Biochemist: What kind of surface does the binder cover? The target is a limonene-1,2-epoxide hydrolase domain-containing protein from Mycobacteriaceae.

Target sequence: MGSSATTPAEVVEAFLYAVMRDKDFDAARELMADDIVFRNVGYTTMHGAERIEGTFRAMAARLPFLNWDVVNHQIVSGGTTVLTERTDSLIVGRFRADFWACGTFEVRDGKVALWRDHFDLLDILKGTIRGLVALAIPSLQRRSRRPLARS

Starting binder, a minibinder: EPRPRRPPIYPDYNPPAFERLLERIQDQAIYNFLIQQLILSLLHRFNPHGGDDHRRRGGRSIFERIERRQERQFMENAREDRRFLRDFRRRRR

Co-folded model of the target and the binder:
């Protein structure tokens, strides 16, 4: 048990980076309990590590231009329950939408058994609008027209 | 020294940090649920087909099915949060 000293919070952090940011689905699979439940709140629930891995792997294969970034602001554990507060980023080429997200995880035997995410729906809307505006502004307005007088 | 940084606020012995973040997560879930219900209520009110399910009381429209699923998920998540908090407090008493 080379990683038996790994804390539940460390397991969750590694899992999020592997499955979302890094697209390292082999590493992600090793950090999932076989019977993991993924619940993206307000959406459907997925059961089982094979299904979750297959879904993310298929998405990466079919949509290679779709990337995610994850920045953890807090990771707090209480026994085997781990809570995260994050900014997640959806990246599609030059489009980028950042939004606040939080998650609740259960860790069992060094593996994630529950992955339950909540997103800030208003922040997703604002981030999407900002991402679309940023595509238009950089392509139409370079920094040379910038005024800064407003700081 | 297996961890050169000071112990993080994440140890099992930091009940206020865990409880605050869990409360914040639940607040976000409530906010999201209310927004989702409002959106579904508005979409249902302006249904282009005029409520094609009035002959069937239990399964009217796709909006009502989505609404019930969201309510179940919200309640399940709330029950889970209460269990997490209870178990956390028991372990540290």
């Amino acid at each position: 048990m080379g990683s038996s000293a790994t804390t539940p919070a460390e397991v969750v952090e590694a899992f999020l980076y592997a499955v979302m940011r890094d697209k390292d689905f082999d590493a992600a699979r090793e950090l999932m309990a076989d019977d993991i439940v993924f619940r993206n709140v307000g959406y459907t629930t997925m059961h089982g590590a094979e299904r979750i891995e297959g879904t993310f792997r298929a998405m990466a294969a079919r949509l290679p231009f779709l990337n995610w970034d994850v920045v953890n602001h807090q990771i707090v554990s209480g026994g085997t329950t781990v809570l995260t507060e994050r900014t997640d980023s959806l990246i599609v080429g030059r489009f980028r939408a950042d939004f606040w997200a939080c998650g609740t995880f259960e860790v069992r035997d060094g593996k994630v058994a529950l992955w339950r995410d909540h997103f800030d729906l208003l922040d997703i809307l604002k981030g999407t609008i900002r991402g679309l505006v940023a595509l238009a502004i950089p392509s139409l307005q370079r920094r040379s027209r910038r005024p800064l007088a407003r700081s | 020294e297996p961890r050169p940084r000071r112990p993080p606020i994440y140890p099992d012995y930091n009940p206020p940090a865990f409880e605050r973040l869990l409360e914040r997560i639940q607040d976000q879930a409530i906010y999201n649920f209310l927004i989702q219900q409002l959106i579904l209520s508005l979409l249902h009110r302006f249904n282009p087909h005029g409520g094609d399910d009035h002959r069937r009381r239990g399964g009217r429209s796709i909006f009502e099915r989505i609404e019930r699923r969201q309510e179940r998920q919200f309640m399940e998540n709330a029950r889970e949060d209460r269990r997490f908090l209870r178990d956390f407090r028991r372990r540290r008493r």

Structural biologist: Two binder helices lie across a face made mostly of beta strands. The first covers nonpolar target residues such as Val76, Leu83, Trp100 and Leu121, while the second brings acidic side chains to the target's Arg39 and Arg116. Every structure and change in binding here is computed, not measured.

Biochemist: Take asparagine in place of Tyr31, which rests on target Leu122, and arginine in place of Asp81, which forms a salt bridge with target Arg116. Is predicted binding better, or not?

Structural biologist: Not. It's far worse, with no reliable placement of the binder. Arg81 would bring positive charges together, and Asn31 offers less nonpolar surface; either could be responsible.

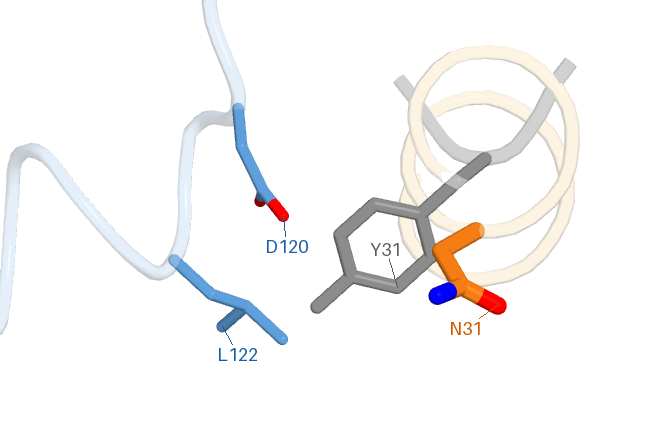
Asparagine in place of Tyr31 near target Asp120 and Leu122, with the old side chain gray, the new one orange and target residues blue. Only one of the repeated predictions is pictured each time, with dashes for its possible hydrogen bonds; the text goes by what most predictions agree on, which may be fewer bonds.

Biochemist: How would binding shift with glutamine in place of Asp81, Arg116's partner, and leucine in place of Phe84, which lies against target Thr81 and Thr104?

Structural biologist: It would likely weaken greatly. Gln81 only grazes target Arg116 and His118, Leu84 keeps just Thr81, and binder Asn77 loses its hydrogen bond to target Arg39. Neutralizing the salt bridge is a plausible cause, though it isn't isolated.

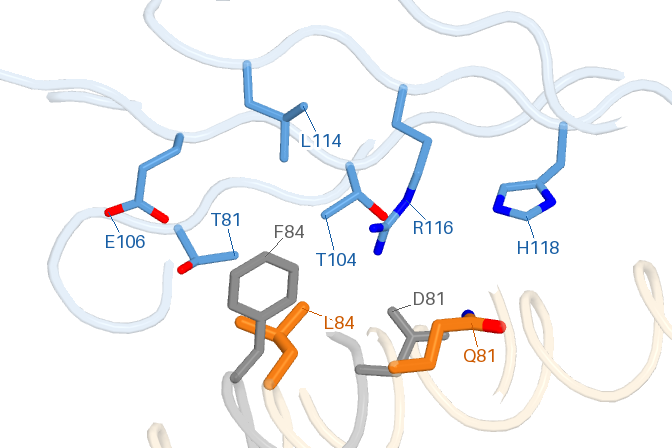
Leucine in place of Phe84 and glutamine in place of Asp81, with target Thr81, Thr104, Arg116 and His118.

Biochemist: Leu21 sits against target Leu83 and Glu85. Could isoleucine in place of Leu21, with glutamate in place of the salt-bridging Asp81, weaken the interaction?

Structural biologist: Yes, it likely weakens it severely, and the docking becomes uncertain. Both substitutions preserve chemistry, so shape may matter: isoleucine branches nearer the backbone, and glutamate reaches farther.

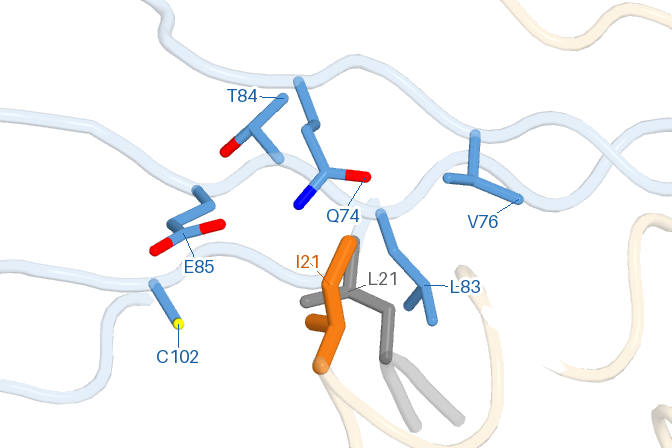
Isoleucine in place of Leu21, with target Val76, Leu83 and Glu85.

Biochemist: Gln28 contacts target Trp100 and Asp120, and Glu80 pairs with target Arg39 and Arg116. Tell me if phenylalanine in place of Gln28 and tryptophan in place of Glu80 compromise binding.

Structural biologist: Yes, predicted binding is compromised. Phe28 adds target Cys102, His118 and Phe119 to its contacts, while Trp80 trades the salt bridges for target Leu114. Either large ring may suit its partly charged surroundings poorly.

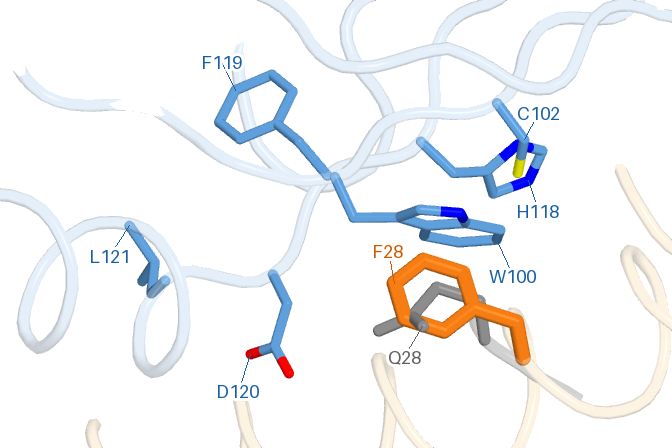
Phenylalanine in place of Gln28, with target Trp100, Cys102, His118, Phe119 and Asp120.

Biochemist: Consider alanine in place of Arg24, which pairs with target Glu85 and leans on Trp100, plus threonine in place of Phe84, over target Thr81 and Thr104. Tighter or looser than the running best?

Structural biologist: Neither; predicted affinity is about the same. Ala24 has no lasting contact and Thr84 keeps only Thr81, although binder Gln70 and Gln73 now rest on target Gly42. Apparently neither old side chain is essential, which shifts suspicion for the earlier loss toward Gln81.

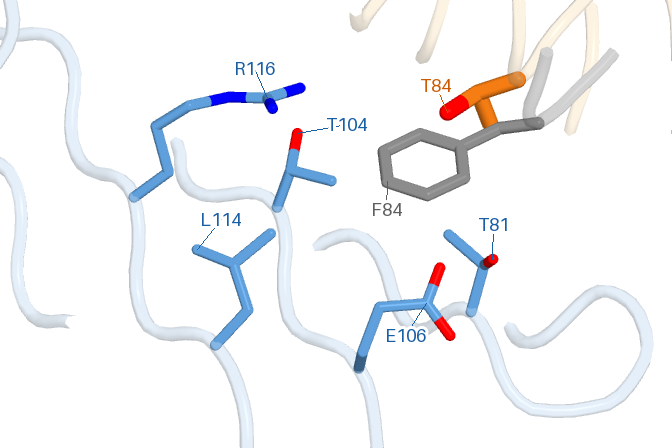
Threonine in place of Phe84, with target Thr81, Thr104 and Glu106.

Biochemist: Now isoleucine in place of Leu21, against target Leu83 and Glu85, comes with arginine in place of Gln36, which skims target Val41, Gly42 and Leu121. Is predicted binding better?

Structural biologist: No, much worse, without a dependable binding arrangement. Ile21 is common to two such designs, suggesting that its branching fits badly here, though the partner substitutions may contribute.

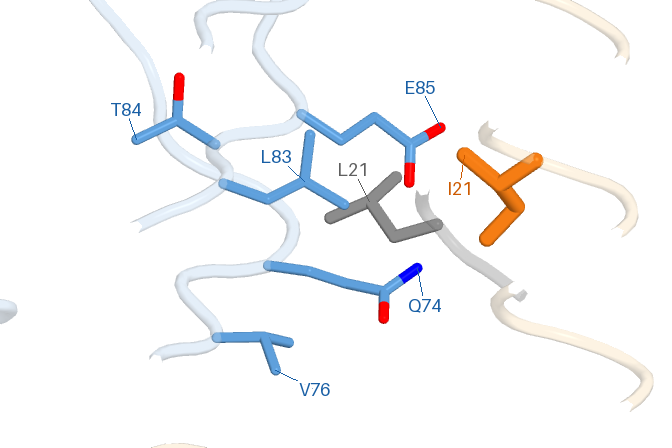
Isoleucine in place of Leu21, beside target Gln74, Leu83 and Glu85.

Biochemist: How would binding shift with lysine in place of Arg24, at target Glu85 and Trp100, and leucine in place of Ile25, which touches target Leu83, Cys102 and His118?

Structural biologist: It would probably weaken sharply. Lys24 keeps arginine's contacts, but Leu25 retains only Cys102. Since alanine is tolerated at 24, a poorer fit at 25 is the likelier explanation.

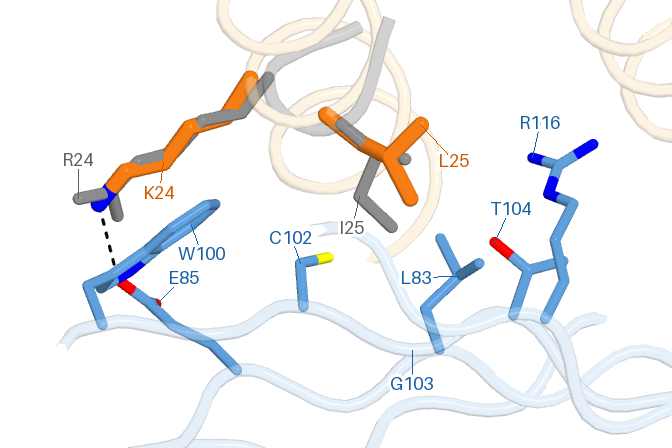
Leucine in place of Ile25 and lysine in place of Arg24, with target Leu83, Glu85, Trp100 and Cys102.

Biochemist: Asp12 brushes target Ser77, and Phe18 spans target Val76, Ser77, Gly78, Thr81 and Leu83. Could glutamine in place of Asp12 and leucine in place of Phe18 weaken the interaction?

Structural biologist: Yes, a large loss is expected, and the binder's position becomes doubtful. Leucine probably cannot cover that patch as a flat ring does, though Gln12 isn't ruled out.

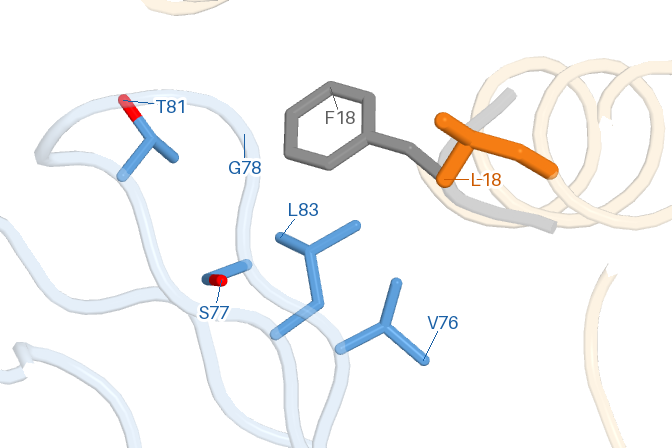
Leucine in place of Phe18, laid onto the earlier design's pose, with target Val76, Ser77, Gly78, Thr81 and Leu83.

Biochemist: Tell me if binding suffers with arginine in place of Tyr10, a loop residue on target Ile75 and Val76, and tyrosine in place of Phe84, on target Thr81 and Thr104.

Structural biologist: It doesn't; predicted binding strengthens, and this design becomes the running best. Arg10 makes no persistent contact, while Tyr84 keeps both threonines and reaches target Glu106. Its hydroxyl may suit that acidic neighbor, but the two substitutions share the credit.

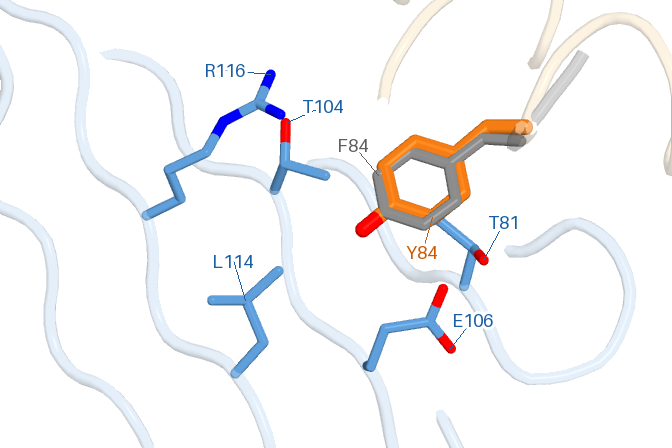
Tyrosine in place of Phe84, with target Thr81, Thr104 and Glu106.

Biochemist: Asp12 now has no stable contact, and Asn77 hydrogen-bonds to target Arg39 and, through its backbone, Arg116. With proline in place of Asp12 and serine in place of Asn77, is the design tighter or looser?

Structural biologist: Tighter, by prediction, so both join Arg10 and Tyr84 in the running best. Ser77 keeps Arg116 but releases Arg39, and Pro12 stays clear of the target. Binder Gln28, Gln36 and Gln70 gain contacts with target Cys102, Tyr43 and the Gly42 backbone, respectively, though Gln36 leaves target Leu121 and Phe88 eases off target Gly78. Small serine may let the helices resettle, or proline may stiffen the loop.

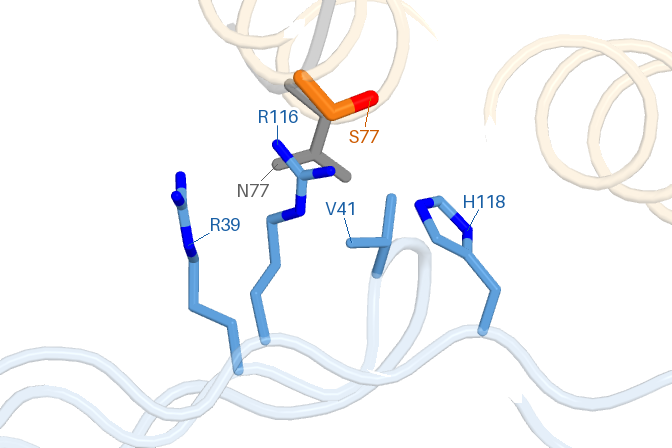
Serine in place of Asn77, with target Arg39, Val41 and Arg116.

Biochemist: Is predicted binding better after glycine in place of Pro11, which has no steady partner, and arginine in place of Ile35, which rests on target Leu121?

Structural biologist: No, it's worse. Gly11 remains unengaged, and Arg35 leaves Leu121 to pair with target Asp120 and touch Leu122. The new salt bridge may not repay the lost nonpolar fit.

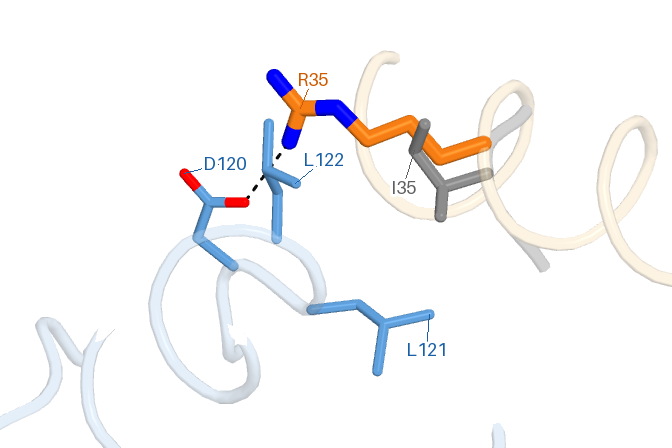
Arginine in place of Ile35, with target Asp120, Leu121 and Leu122.

Biochemist: How would binding shift with glycine in place of the unengaged Pro11 and glutamine in place of Leu21, now against target Leu83, Thr84 and Glu85?

Structural biologist: It would likely fall steeply, and no trustworthy complex emerges. A polar amide is probably a poor partner for Leu83. Together with the isoleucine designs, this suggests position 21 needs both leucine's shape and its hydrophobicity.

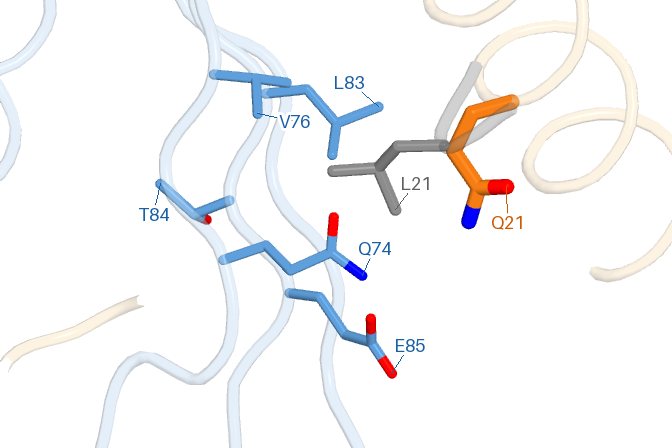
Glutamine in place of Leu21, with target Leu83, Thr84 and Glu85.

Biochemist: Neither Ile9 nor Tyr13 holds onto the target. Could leucine in place of Ile9 and alanine in place of Tyr13 weaken the interaction?

Structural biologist: Unlikely; it should stay similar, and the running best stands. The new residues make no lasting contact either, so these loop side chains probably contribute little.

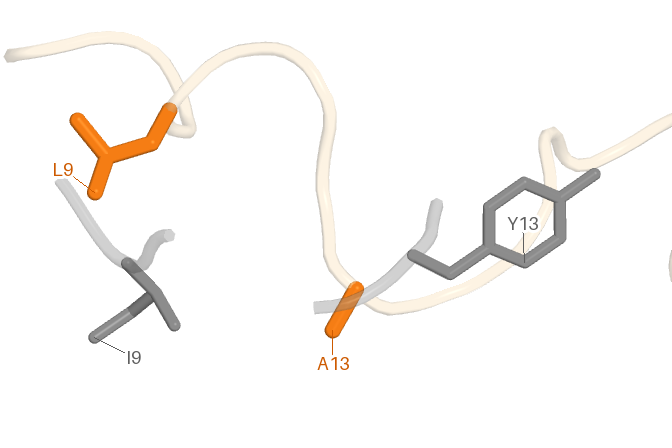
Leucine in place of Ile9 and alanine in place of Tyr13, with the old binder laid onto the new pose and no target residue close enough to draw.

Biochemist: Gln28 now touches target Trp100, Cys102 and Asp120, while Phe88 grazes target Gly78. Tell me if arginine in place of Gln28 and valine in place of Phe88 compromise binding.

Structural biologist: Yes, heavily, according to the prediction. Arg28 keeps only Trp100, and Val88 loses touch with the target. Arginine may be too long for this site, though valine, which favors helices less, could also cost something.

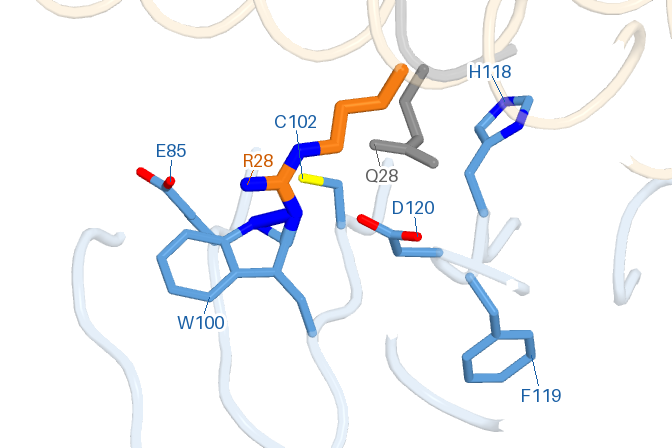
Arginine in place of Gln28, with target Trp100, Cys102 and Asp120.

Biochemist: Suppose arginine in place of Gln28, with those same starting contacts, accompanies leucine in place of the unengaged Ile9. Tighter or looser than the running best?

Structural biologist: Predicted to be looser, though less drastically. Arg28 touches target Trp100 and forms a salt bridge with Asp120, but again misses Cys102. Leu9 contacts nothing steadily and seems harmless alongside Ala13, so arginine is probably the liability, even with its charge paired.

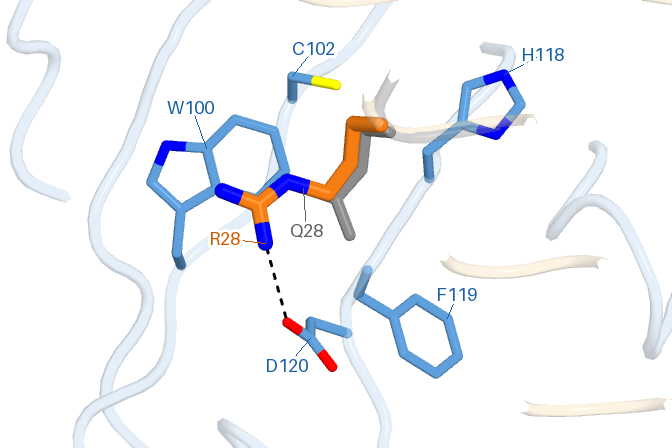
Arginine in place of Gln28, near target Trp100, His118 and Asp120.

Biochemist: Is predicted binding better with leucine in place of Ile25, on target Leu83 and Cys102, and leucine in place of Glu80, which bridges target Arg39 and Arg116?

Structural biologist: No, far worse, and the binder cannot be placed with confidence. Leu25 again accompanies a large loss, which points to its shape, though this design alone cannot clear Leu80.

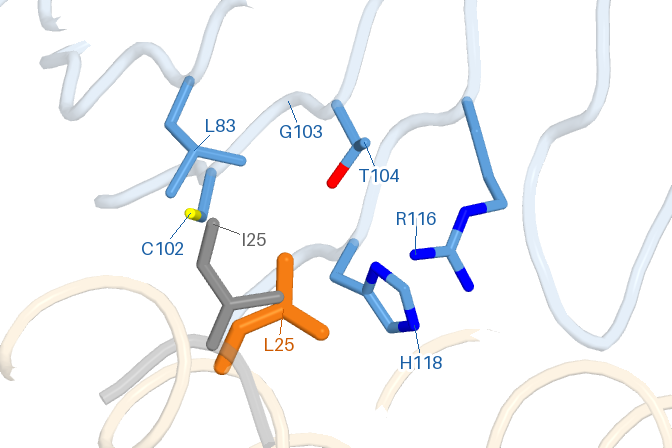
Leucine in place of Ile25, with target Leu83, Cys102 and His118.

Biochemist: How would binding shift with leucine in place of Glu80, the partner of those arginines, and glycine in place of the unengaged Pro11?

Structural biologist: It would probably stay about level. Leu80 gives up the salt bridges and lies against target Arg116, perhaps compensating through nonpolar contact, while Gly11 stays unengaged. That further implicates Leu25, Arg35 and Gln21 in their designs, and suggests the Phe28 and Trp80 loss involves more than missing salt bridges.

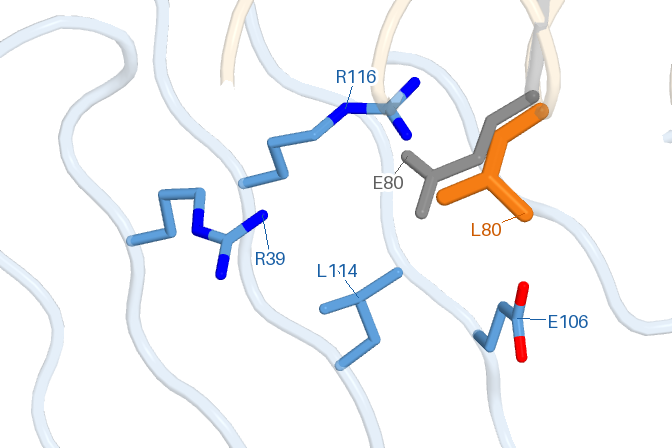
Leucine in place of Glu80, with target Arg39, Leu114 and Arg116.

Biochemist: Which design is best overall?

Structural biologist: The one carrying Arg10, Pro12, Ser77 and Tyr84. Its predicted binding is far better than the start's, and its interface is confidently modelled, with Tyr84 hydrogen-bonded to target Glu106.

Final binder: EPRPRRPPIRPPYNPPAFERLLERIQDQAIYNFLIQQLILSLLHRFNPHGGDDHRRRGGRSIFERIERRQERQFMESAREDRRYLRDFRRRRR

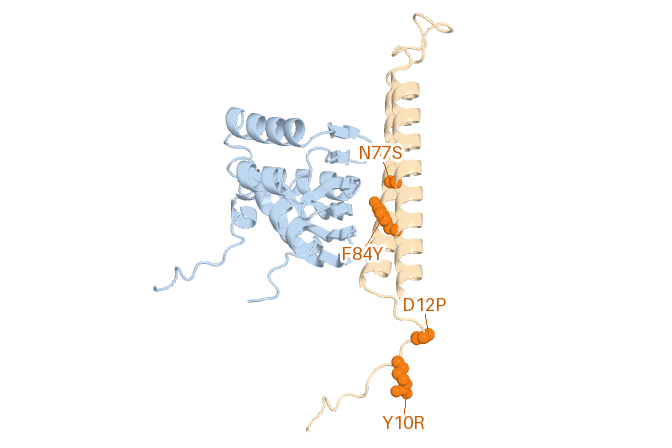
The whole final complex, with the target pale blue, the binder pale orange and side chains that differ from the start as orange spheres.

Biochemist: What does this target want from a binder?

Structural biologist: The predictions favor closely fitted nonpolar side chains on the first helix: Phe18, Leu21 and Ile25 around target Leu83, and Ile35 on target Leu121. Beside target Trp100, they prefer glutamine at 28 to arginine, and possibly to phenylalanine. On the second helix, they favor short, acidic Asp81 against target Arg116, and the best design adds small Ser77 and Tyr84 reaching target Glu106. The charges at binder positions 24 and 80 look dispensable, and loop positions 9, 11 and 13 seem permissive.

They argue against exchanging leucine and isoleucine at 21 or 25, shrinking Phe18, altering Asp81, or introducing arginine at 28 or 35 to pair with target Asp120. Because the substitutions come in pairs, each of these preferences remains an inference.